The target is a reverse transcriptase zinc-binding domain-containing protein from Mucor.

Target sequence: MQSLDTLDVGRHFNNNISKKQWTAFYKNDMHYSARNLWYRMLHQQSPNKLALFQRHLPNLESDHCDLCNEVEDAKHLLISCAHKIDVWNSTFNEFLSYPKNADPRLVYNNIMLLKLERYLIYSYYMQFTIYDFFATIMRMIWRNHFQQLYNYIPFDPSVVCRQIRAELIRLSNLRKL

Starting minibinder sequence: MKEYFGFTKKELLEAYISQRIHYGKAMKNAKSGEEFKKLYKVFKDYSEDIIDAYKEIKEDEKN

In silico complex, binder last:
């Protein structure tokens, strides 16, 4: 009756993503660490504090975010934490024609369902793809999250936004070649 | 469409309605036919999400 196989959870989730969407995901040119992170999120295997705490890891004292003291699940780690949503809002405002503000409910669901065509890149920035856009944001949030966790460097949304902008400009220049 | 990832259907319905209104207004101000088509596609996609969420909410209320 009860399933203990984590592969069953992953396969159930994968039924919501079409073959064409998986093809686009794997064929898109993105940084390998962003792809690895995104893949693990799609299979609900991100190393967030809620997941780790439920496994009763002896060195983990709580399932709460160190930054805002809310429960840290996957969506909180990357998007809905107050510090992370600032990054999403700033980058949406700068790089997207629509929408200019990030709704964490819609951003997370659209990422998890690969419904990225709902986001329209401002025409000035046409050299990178919507996959480049989301992959870059997630990668820089991820890196800075673990810098705070392991190296005690405060998570600074303005620093993260500068890193995102620099990388998107780099990708835009690379695509011109 | 049935995956909610830690949000209630009512929370997502509110978000879908808000976005549909946003894209409806943006379509009125579209600068080209190409921009209009892109905005209309997103408007339609959220309209479908609203319908799906409403149906699931009604099914849950029936028990």
């Amino acid at each position: 009756m009860q399933s203990l196989d984590t592969l069953d959870v992953g396969r159930h989730f994968n039924n919501n993503i079409s073959k064409k969407q998986w093809t686009a995901f794997y064929k898109n040119d993105m940084h390998y660490s962003a792809r690895n992170l995104w893949y693990r999120m799609l299979h609900q295997q991100s190393p967030n504090k809620l997941a780790l705490f439920q496994r009763h890891l002896p060195n983990l004292e709580s399932d709460h975010c160190d930054l805002c003291n809310e429960v840290e699940d996957a969506k909180h780690l990357l998007i809905s934490c107050a510090h992370k949503i600032d990054v999403w809002n700033s980058t949406f405002n700068e790089f997207l024609s629509y929408p200019k503000n990030a709704d964490p409910r819609l951003v997370y669901n659209n990422i998890m369902l690969l419904k990225l065509e709902r986001y329209l890149i401002y025409s000035y920035y046409m050299q990178f793809t919507i996959y480049d856009f989301f992959a870059t944001i997630m990668r820089m949030i991820w890196r800075n999250h673990f810098q705070q966790l392991y190296n005690y460097i405060p998570f600074d949304p303005s620093v993260v936004c500068r890193q995102i902008r620099a990388e998107l400009i780099r990708l835009s220049n690379l695509r011109k070649l | 469409m049935k995956e909610y990832f830690g949000f209630t259907k009512k929370e997502l319905l509110e978000a879908y309605i808000s976005q549909r209104i946003h894209y409806g207004k943006a379509m009125k101000n579209a600068k080209s036919g190409e921009e209009f088509k892109k905005l209309y596609k997103v408007f339609k996609d959220y309209s479908e999400d609203i319908i799906d969420a409403y149906k699931e909410i009604k099914e849950d209320e029936k028990n």

Nothing here is measured in a laboratory: every structure and every outcome is a computed prediction.

The first variant carries A26M and Y46F, and its predicted grip on the target is far looser than that of the starting sequence, our working design. Before the change, Ala26 in the binder's first helix rests against the target's Tyr98. Tyr46, in the second helix, lies against target Leu106 and Arg118 and hydrogen-bonds to Asn110. Afterward, the binder cannot be placed reliably. Methionine may crowd a spot suited to alanine, and phenylalanine lacks tyrosine's hydrogen-bonding hydroxyl, but the two effects cannot be separated. Both substitutions are dropped.

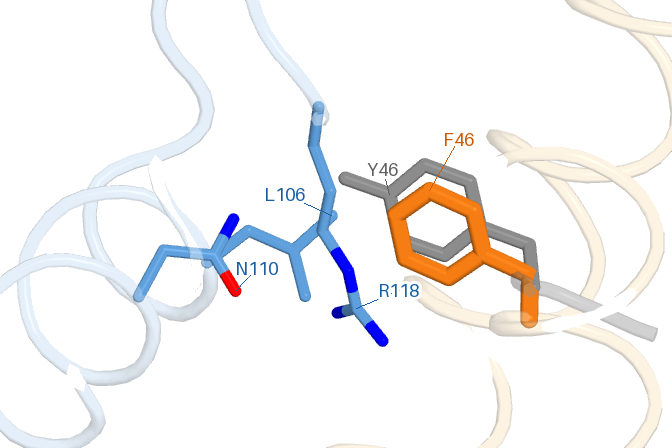
Y46F beside target Leu106, Asn110 and Arg118, with the old side chain in gray, the new one in orange and target residues in blue. The close-ups each come from a single predicted structure, whose polar contacts are dashed; the text follows the consensus of the predictions, so the two can differ.

With L12G and K38E, the predicted interaction suffers severely. The binder's Leu12, in the first helix, normally leans on target Arg105, and its Lys38, in the second, on Leu120. The variant has no dependable bound arrangement. Glycine removes a side chain and tends to destabilize helices, while glutamate reverses lysine's charge and shortens its nonpolar stem. Either could be responsible, and neither is kept.

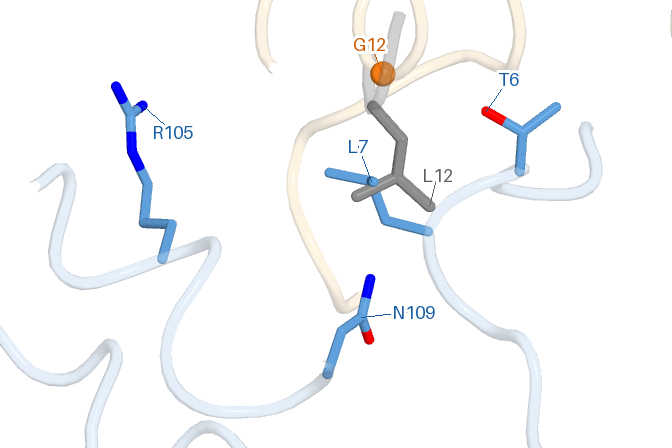
L12G with target Arg105 and Asn109.

The pairing of Y23V and L39I is worth a look, because it is predicted to impair binding greatly. In the working design, first-helix Tyr23 touches the target's Tyr98 and hydrogen-bonds to the backbone of Tyr98 and Arg118. Second-helix Leu39 fits against target Tyr98 and Leu120. Valine cannot supply those hydrogen bonds, and isoleucine branches closer to the backbone than leucine, which may spoil the fit. The variant's position on the target is uncertain, and it is set aside.

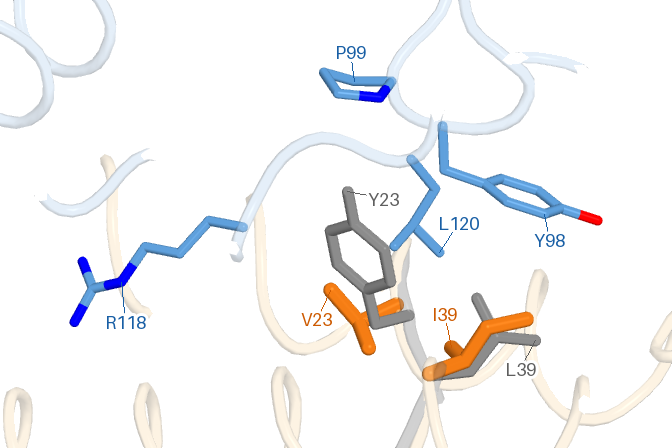
Y23V and L39I laid onto the earlier design's pose, with target Tyr98, Pro99, Arg118 and Leu120.

The E11H variant's modelled hold on the target is far weaker than before. Glu11, in the binder's first helix, only grazes target Arg105, yet with histidine there no convincing complex forms. So light a contact does not explain the loss, although a negative charge near the arginine may help even without a close pairing. Glu11 stays.

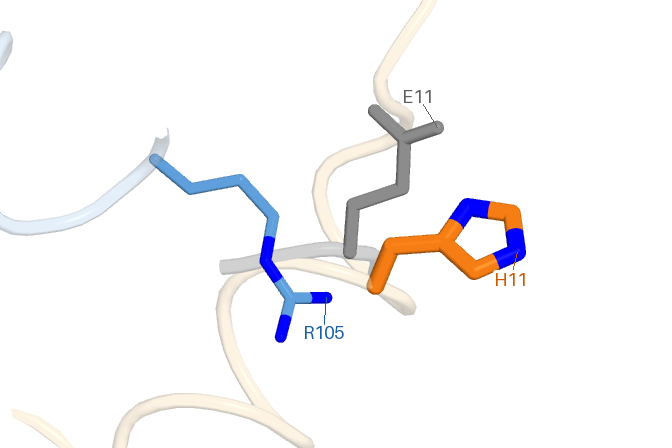
E11H laid onto the earlier design's pose, near target Arg105.

When Y16E and H22Y are made together in the first helix, the predicted interaction benefits. Binder Tyr16 rests on target Leu106, whereas its replacement, glutamate, only brushes Leu106 and Arg118. His22 touches target Tyr98, and the larger tyrosine reaches Pro99 as well. Elsewhere, binder Asp45 gains a salt bridge to Arg118, while Tyr4 loses its backbone hydrogen bond to target Asn109 and Tyr46 leaves Leu106.

Aromatic rings sit well against proline, and an added negative charge may suit a surface bearing arginines and lysines, but neither substitution can be credited alone. This variant becomes the working design.

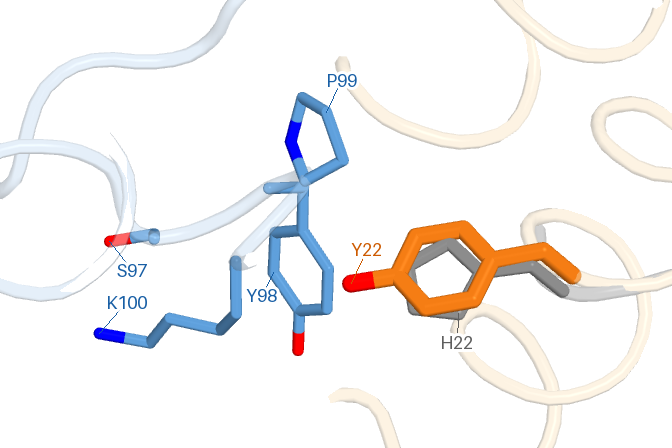
H22Y with target Ser97, Tyr98, Pro99 and Lys100.

L39F deserves attention because it is predicted to weaken binding sharply. Phenylalanine touches the same target residues as leucine, Tyr98 and Leu120, and binder Asp45 even adds a backbone hydrogen bond with Arg118. The contacts therefore leave the result unexplained. Perhaps the rigid ring fits this space less well, so Leu39 is retained.

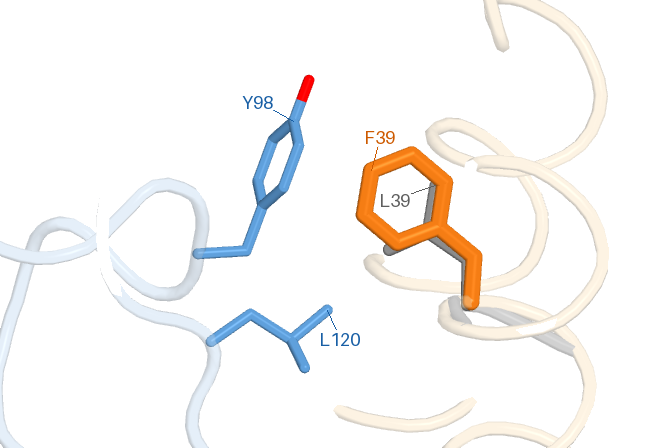
L39F with target Tyr98 and Leu120.

The variant with E11D and E16Q has a far looser predicted grip than the working design. Both binder glutamates make only glancing contacts, Glu11 with target Arg105 and Glu16 with Leu106 and Arg118, but the variant finds no reliable placement. Aspartate keeps the charge with a shorter reach, and glutamine keeps the reach without the charge. Weaker attraction to the arginines is a plausible cause, though it cannot be pinned on either position. Both glutamates remain.

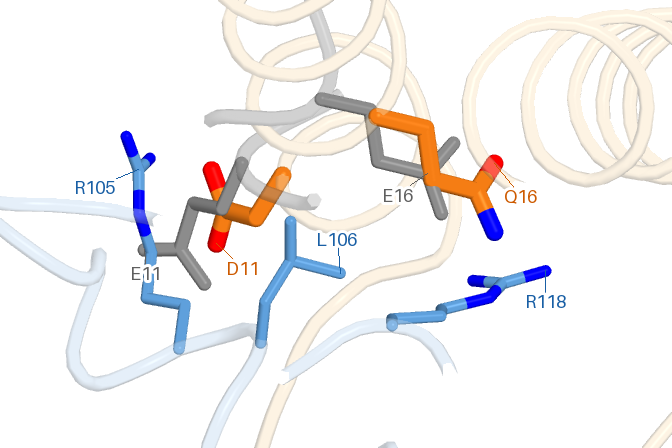
E11D and E16Q with target Arg105, Leu106 and Arg118.

With Y4Q, the predicted interaction is essentially unaffected. Tyr4, in the loop preceding the binder's first helix, skims target Asn109, and glutamine forms a hydrogen bond to that residue. An exposed hydrogen bond often gains little, since it replaces bonds to water, which may be the case here. The working design is unchanged.

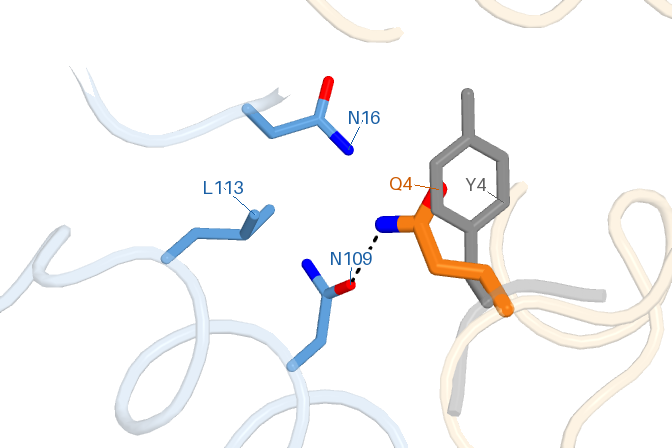
Y4Q with target Asn16, Asn109 and Leu113.

F7R with L39M merits a look, because the pair is expected to impair binding severely. Phe7, in the same binder loop, lies against target Lys75 and Arg105, whereas arginine keeps only a faint touch with Lys75. Met39 still meets target Tyr98 but loses leucine's contact with Leu120. The binder also moves: its Tyr22 gains a hydrogen bond to the backbone of target Lys100, while its Phe5 and Leu12 part from Leu113 and Arg105, respectively.

A ring can lie along the nonpolar stems of lysine and arginine, where another positive charge is likely to be repelled. The methionine may also contribute to the loss, and both substitutions are discarded.

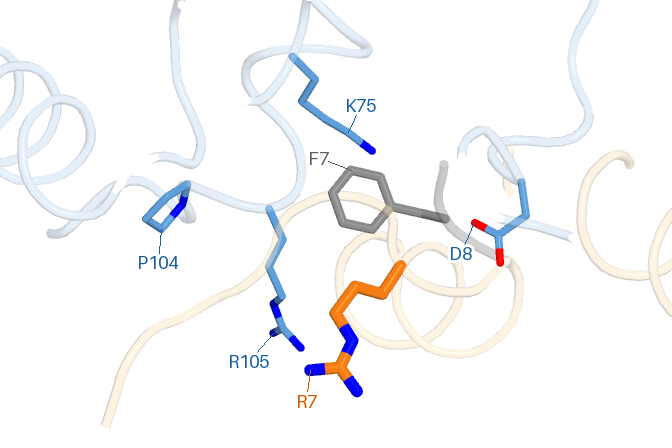
F7R with target Lys75, Pro104 and Arg105.

The computed grip of the variant combining Y23W and E35V is much looser than before. In the working design, Tyr23 touches target Tyr98 and hydrogen-bonds to the backbone of Arg118, while second-helix Glu35 hydrogen-bonds to Tyr98. Tryptophan is bulkier and lacks the hydroxyl, and valine's side chain cannot hydrogen-bond at all. No trustworthy complex emerges, and the pair is dropped. As with Y23V, a second substitution obscures the cost of losing Tyr23 itself.

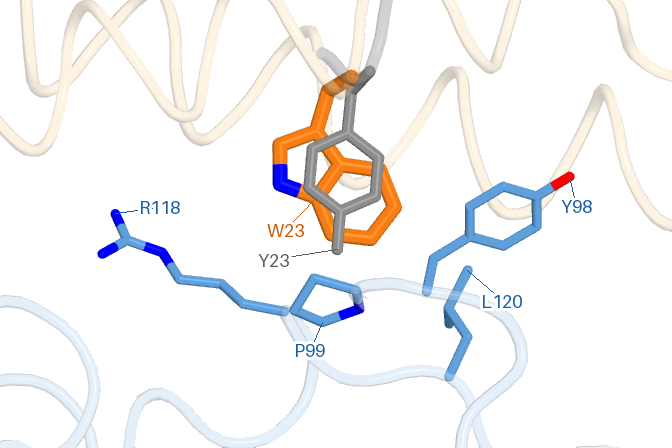
Y23W laid onto the earlier design's pose, with target Tyr98, Pro99, Arg118 and Leu120.

Under L12S, the modelled interaction suffers badly. Binder Leu12 nestles against target Arg105 and Asn109, but serine keeps no lasting contact. The binder changes position, and its Phe7 loses touch with target Lys75. This single substitution suggests that leucine's nonpolar bulk helps seat this end of the binder, in keeping with the earlier variant containing L12G. Leu12 stays.

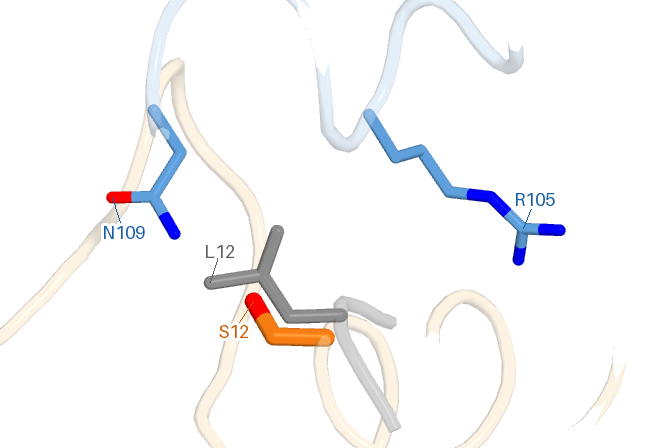
L12S with target Arg105 and Asn109.

Y46E is worth examining, because it is predicted to damage binding greatly. Binder Tyr46 hydrogen-bonds to target Asn110 and lays its ring against Arg118. With glutamate, the bound arrangement becomes uncertain. An acid might seem a natural partner for arginine, but this position appears to need tyrosine's reach and broad surface, so Tyr46 is kept.

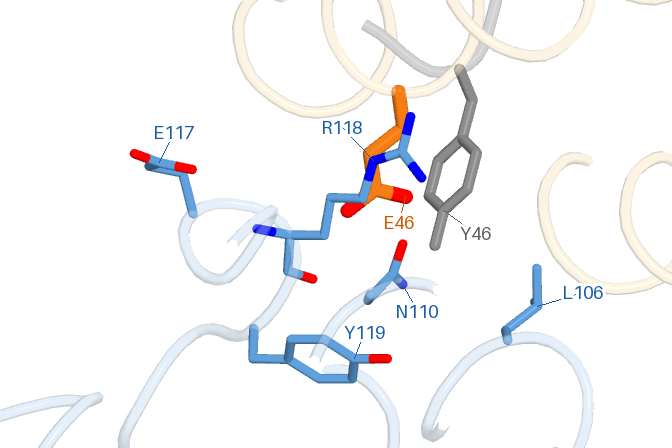
Y46E laid onto the earlier design's pose, with target Leu106, Asn110, Glu117 and Arg118.

The variant carrying Y4L and V42I has a predicted grip that is hardly tighter or looser than before. Leucine gives up Tyr4's slight contact with target Asn109. In the binder's second helix, Val42 touches target Arg118, and isoleucine extends to Leu120 too, while binder Phe7 picks up Pro104. Both substitutions seem tolerated, unless their effects cancel, and neither is adopted.

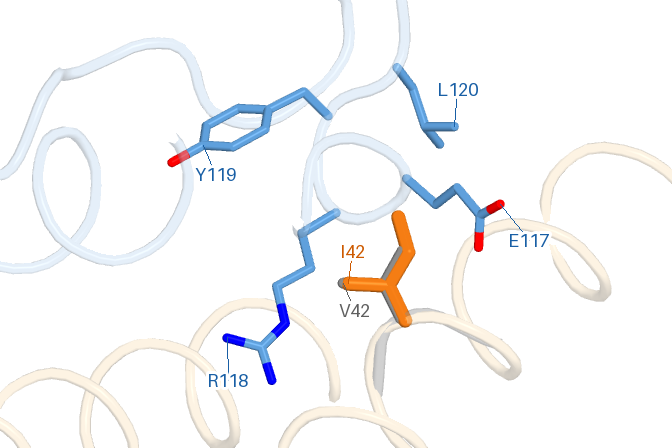
V42I with target Glu117, Arg118, Tyr119 and Leu120.

With Y46L, the predicted interaction suffers, though less than with Y46E. Leucine preserves the contact with target Arg118 but cannot hydrogen-bond to Asn110. Nonpolar bulk thus appears to do part of tyrosine's job, with the hydroxyl perhaps doing the rest. That reading also fits the earlier variant containing Y46F. The working design keeps its tyrosine.

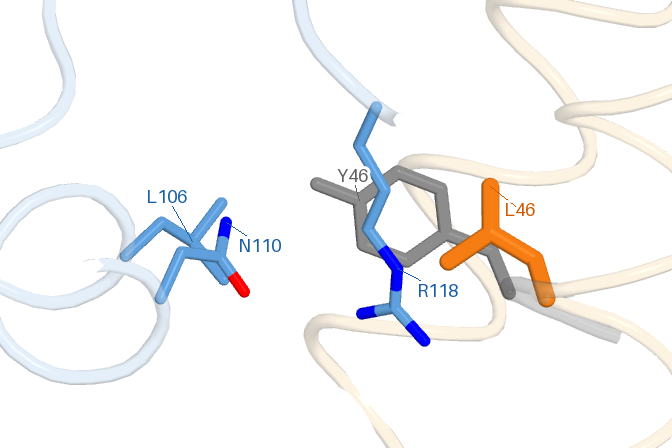
Y46L with target Leu106, Asn110 and Arg118.

V42A is instructive, because it is expected to impair binding heavily. Binder Val42 presses against target Arg118, and trimming it to alanine leaves no well-defined complex. Since isoleucine appears tolerated, the position probably needs enough nonpolar bulk to support the arginine's long side chain. Val42 remains.

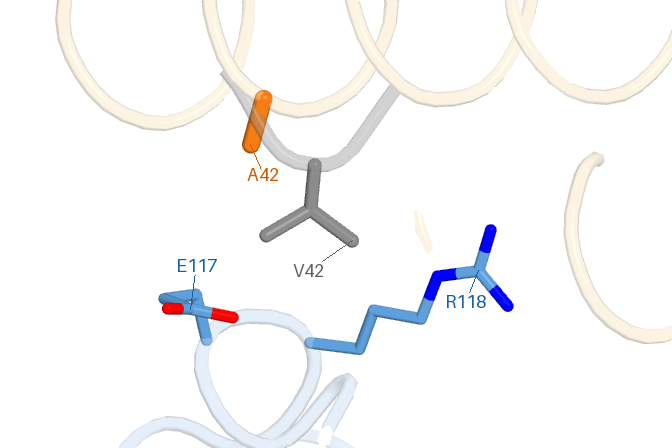
V42A laid onto the earlier design's pose, with target Glu117 and Arg118.

The Y4F variant's predicted hold is about the same as the working design's. Phenylalanine settles against target Asn109 and Leu113, where tyrosine only skims Asn109, and binder Val42 gains a contact with Leu120. The fuller contact brings no clear benefit. With glutamine and leucine also tolerated, this loop side chain seems to matter little, and Tyr4 stays.

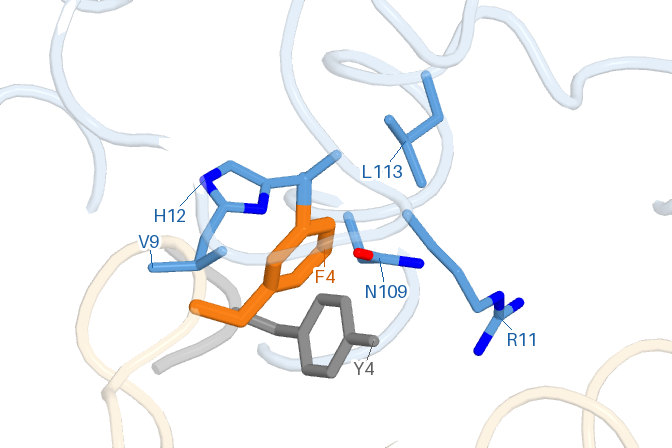
Y4F with target Val9, Arg11, His12, Asn109 and Leu113.

With Q19E, the predicted interaction benefits. This residue in the binder's first helix rests against target Leu106 both before and after the change. Binder Phe7 gains a contact with target Pro104, and Asp45 trades its salt bridge with Arg118 for a backbone hydrogen bond. These contacts do not clearly explain the gain. Glutamate is nearly the same shape as glutamine, so a likely reason is longer-range attraction to the target's positively charged residues. Q19E joins the working design.

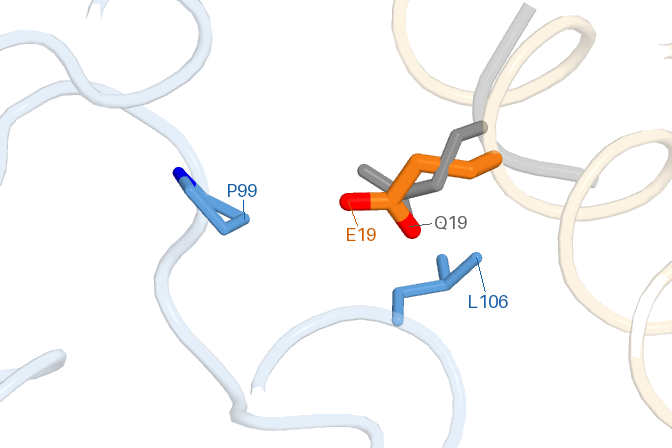
Q19E with target Pro99 and Leu106.

K10E with D52K is worth a look, because reversing these charges hardly moves predicted binding. Neither position 10, in the binder's first helix, nor position 52, in its second, keeps contact with the target before or after. The reversals also leave the net charge unchanged. Binder Asp45 returns to its salt bridge with target Arg118 in place of the backbone hydrogen bond. The pair is not carried forward.

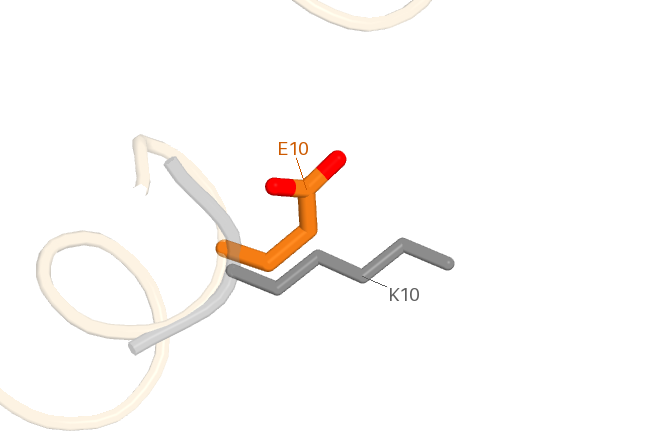
K10E, with no target residue close enough to be drawn.

The A53L variant's computed grip is about as tight as before. Neither alanine nor leucine at this second-helix position engages the target, so the extra bulk presumably has nothing to offer the interface. Binder Asp45 makes the same switch at target Arg118, suggesting that the form of that contact matters little. Ala53 is retained.

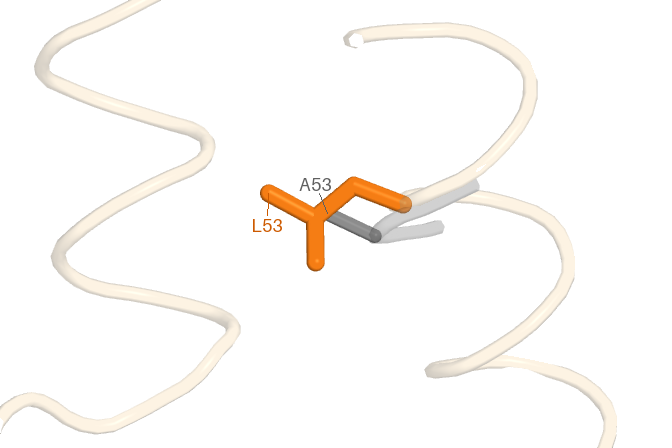
A53L, with no target residue close enough to be drawn.

The best design overall carries Y16E, Q19E and H22Y. It is modelled on the target with confidence and is predicted to bind far better than the starting design.

Final sequence: MKEYFGFTKKELLEAEISERIYYGKAMKNAKSGEEFKKLYKVFKDYSEDIIDAYKEIKEDEKN

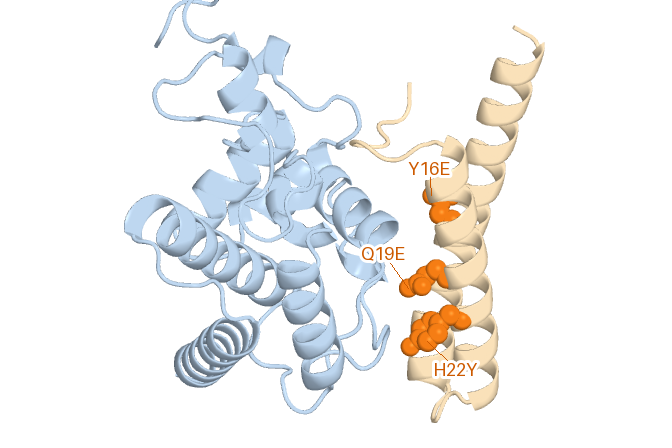
The whole final complex, with the target in pale blue, the binder in pale orange and the side chains that differ from the start as orange spheres.

For this target, the predictions favor close-fitting nonpolar contacts supported by well-placed acids. Around target Arg105, they favor leucine at binder position 12, alongside the loop phenylalanines at 5 and 7. Around target Arg118, they favor valine or isoleucine at 42 and a tyrosine at 46 that also hydrogen-bonds to Asn110, with Asp49 forming salt bridges to Lys115 and Arg118. Target Tyr98 is surrounded by the binder's Tyr22, Tyr23, Ala26, Glu35 and Leu39. Leucine is preferred at 39, while evidence for the others in that group comes only from paired substitutions. Glutamate is favored at binder positions 11 and 19, and less certainly at 16.

The predictions argue against shrinking binder positions 12 or 42, replacing Tyr46, putting phenylalanine at 39 or giving up the charge at 11. A positive charge at 7 is also suspect. The substitutions tried at binder positions 4, 10, 52 and 53 make little predicted difference, even when they add contacts.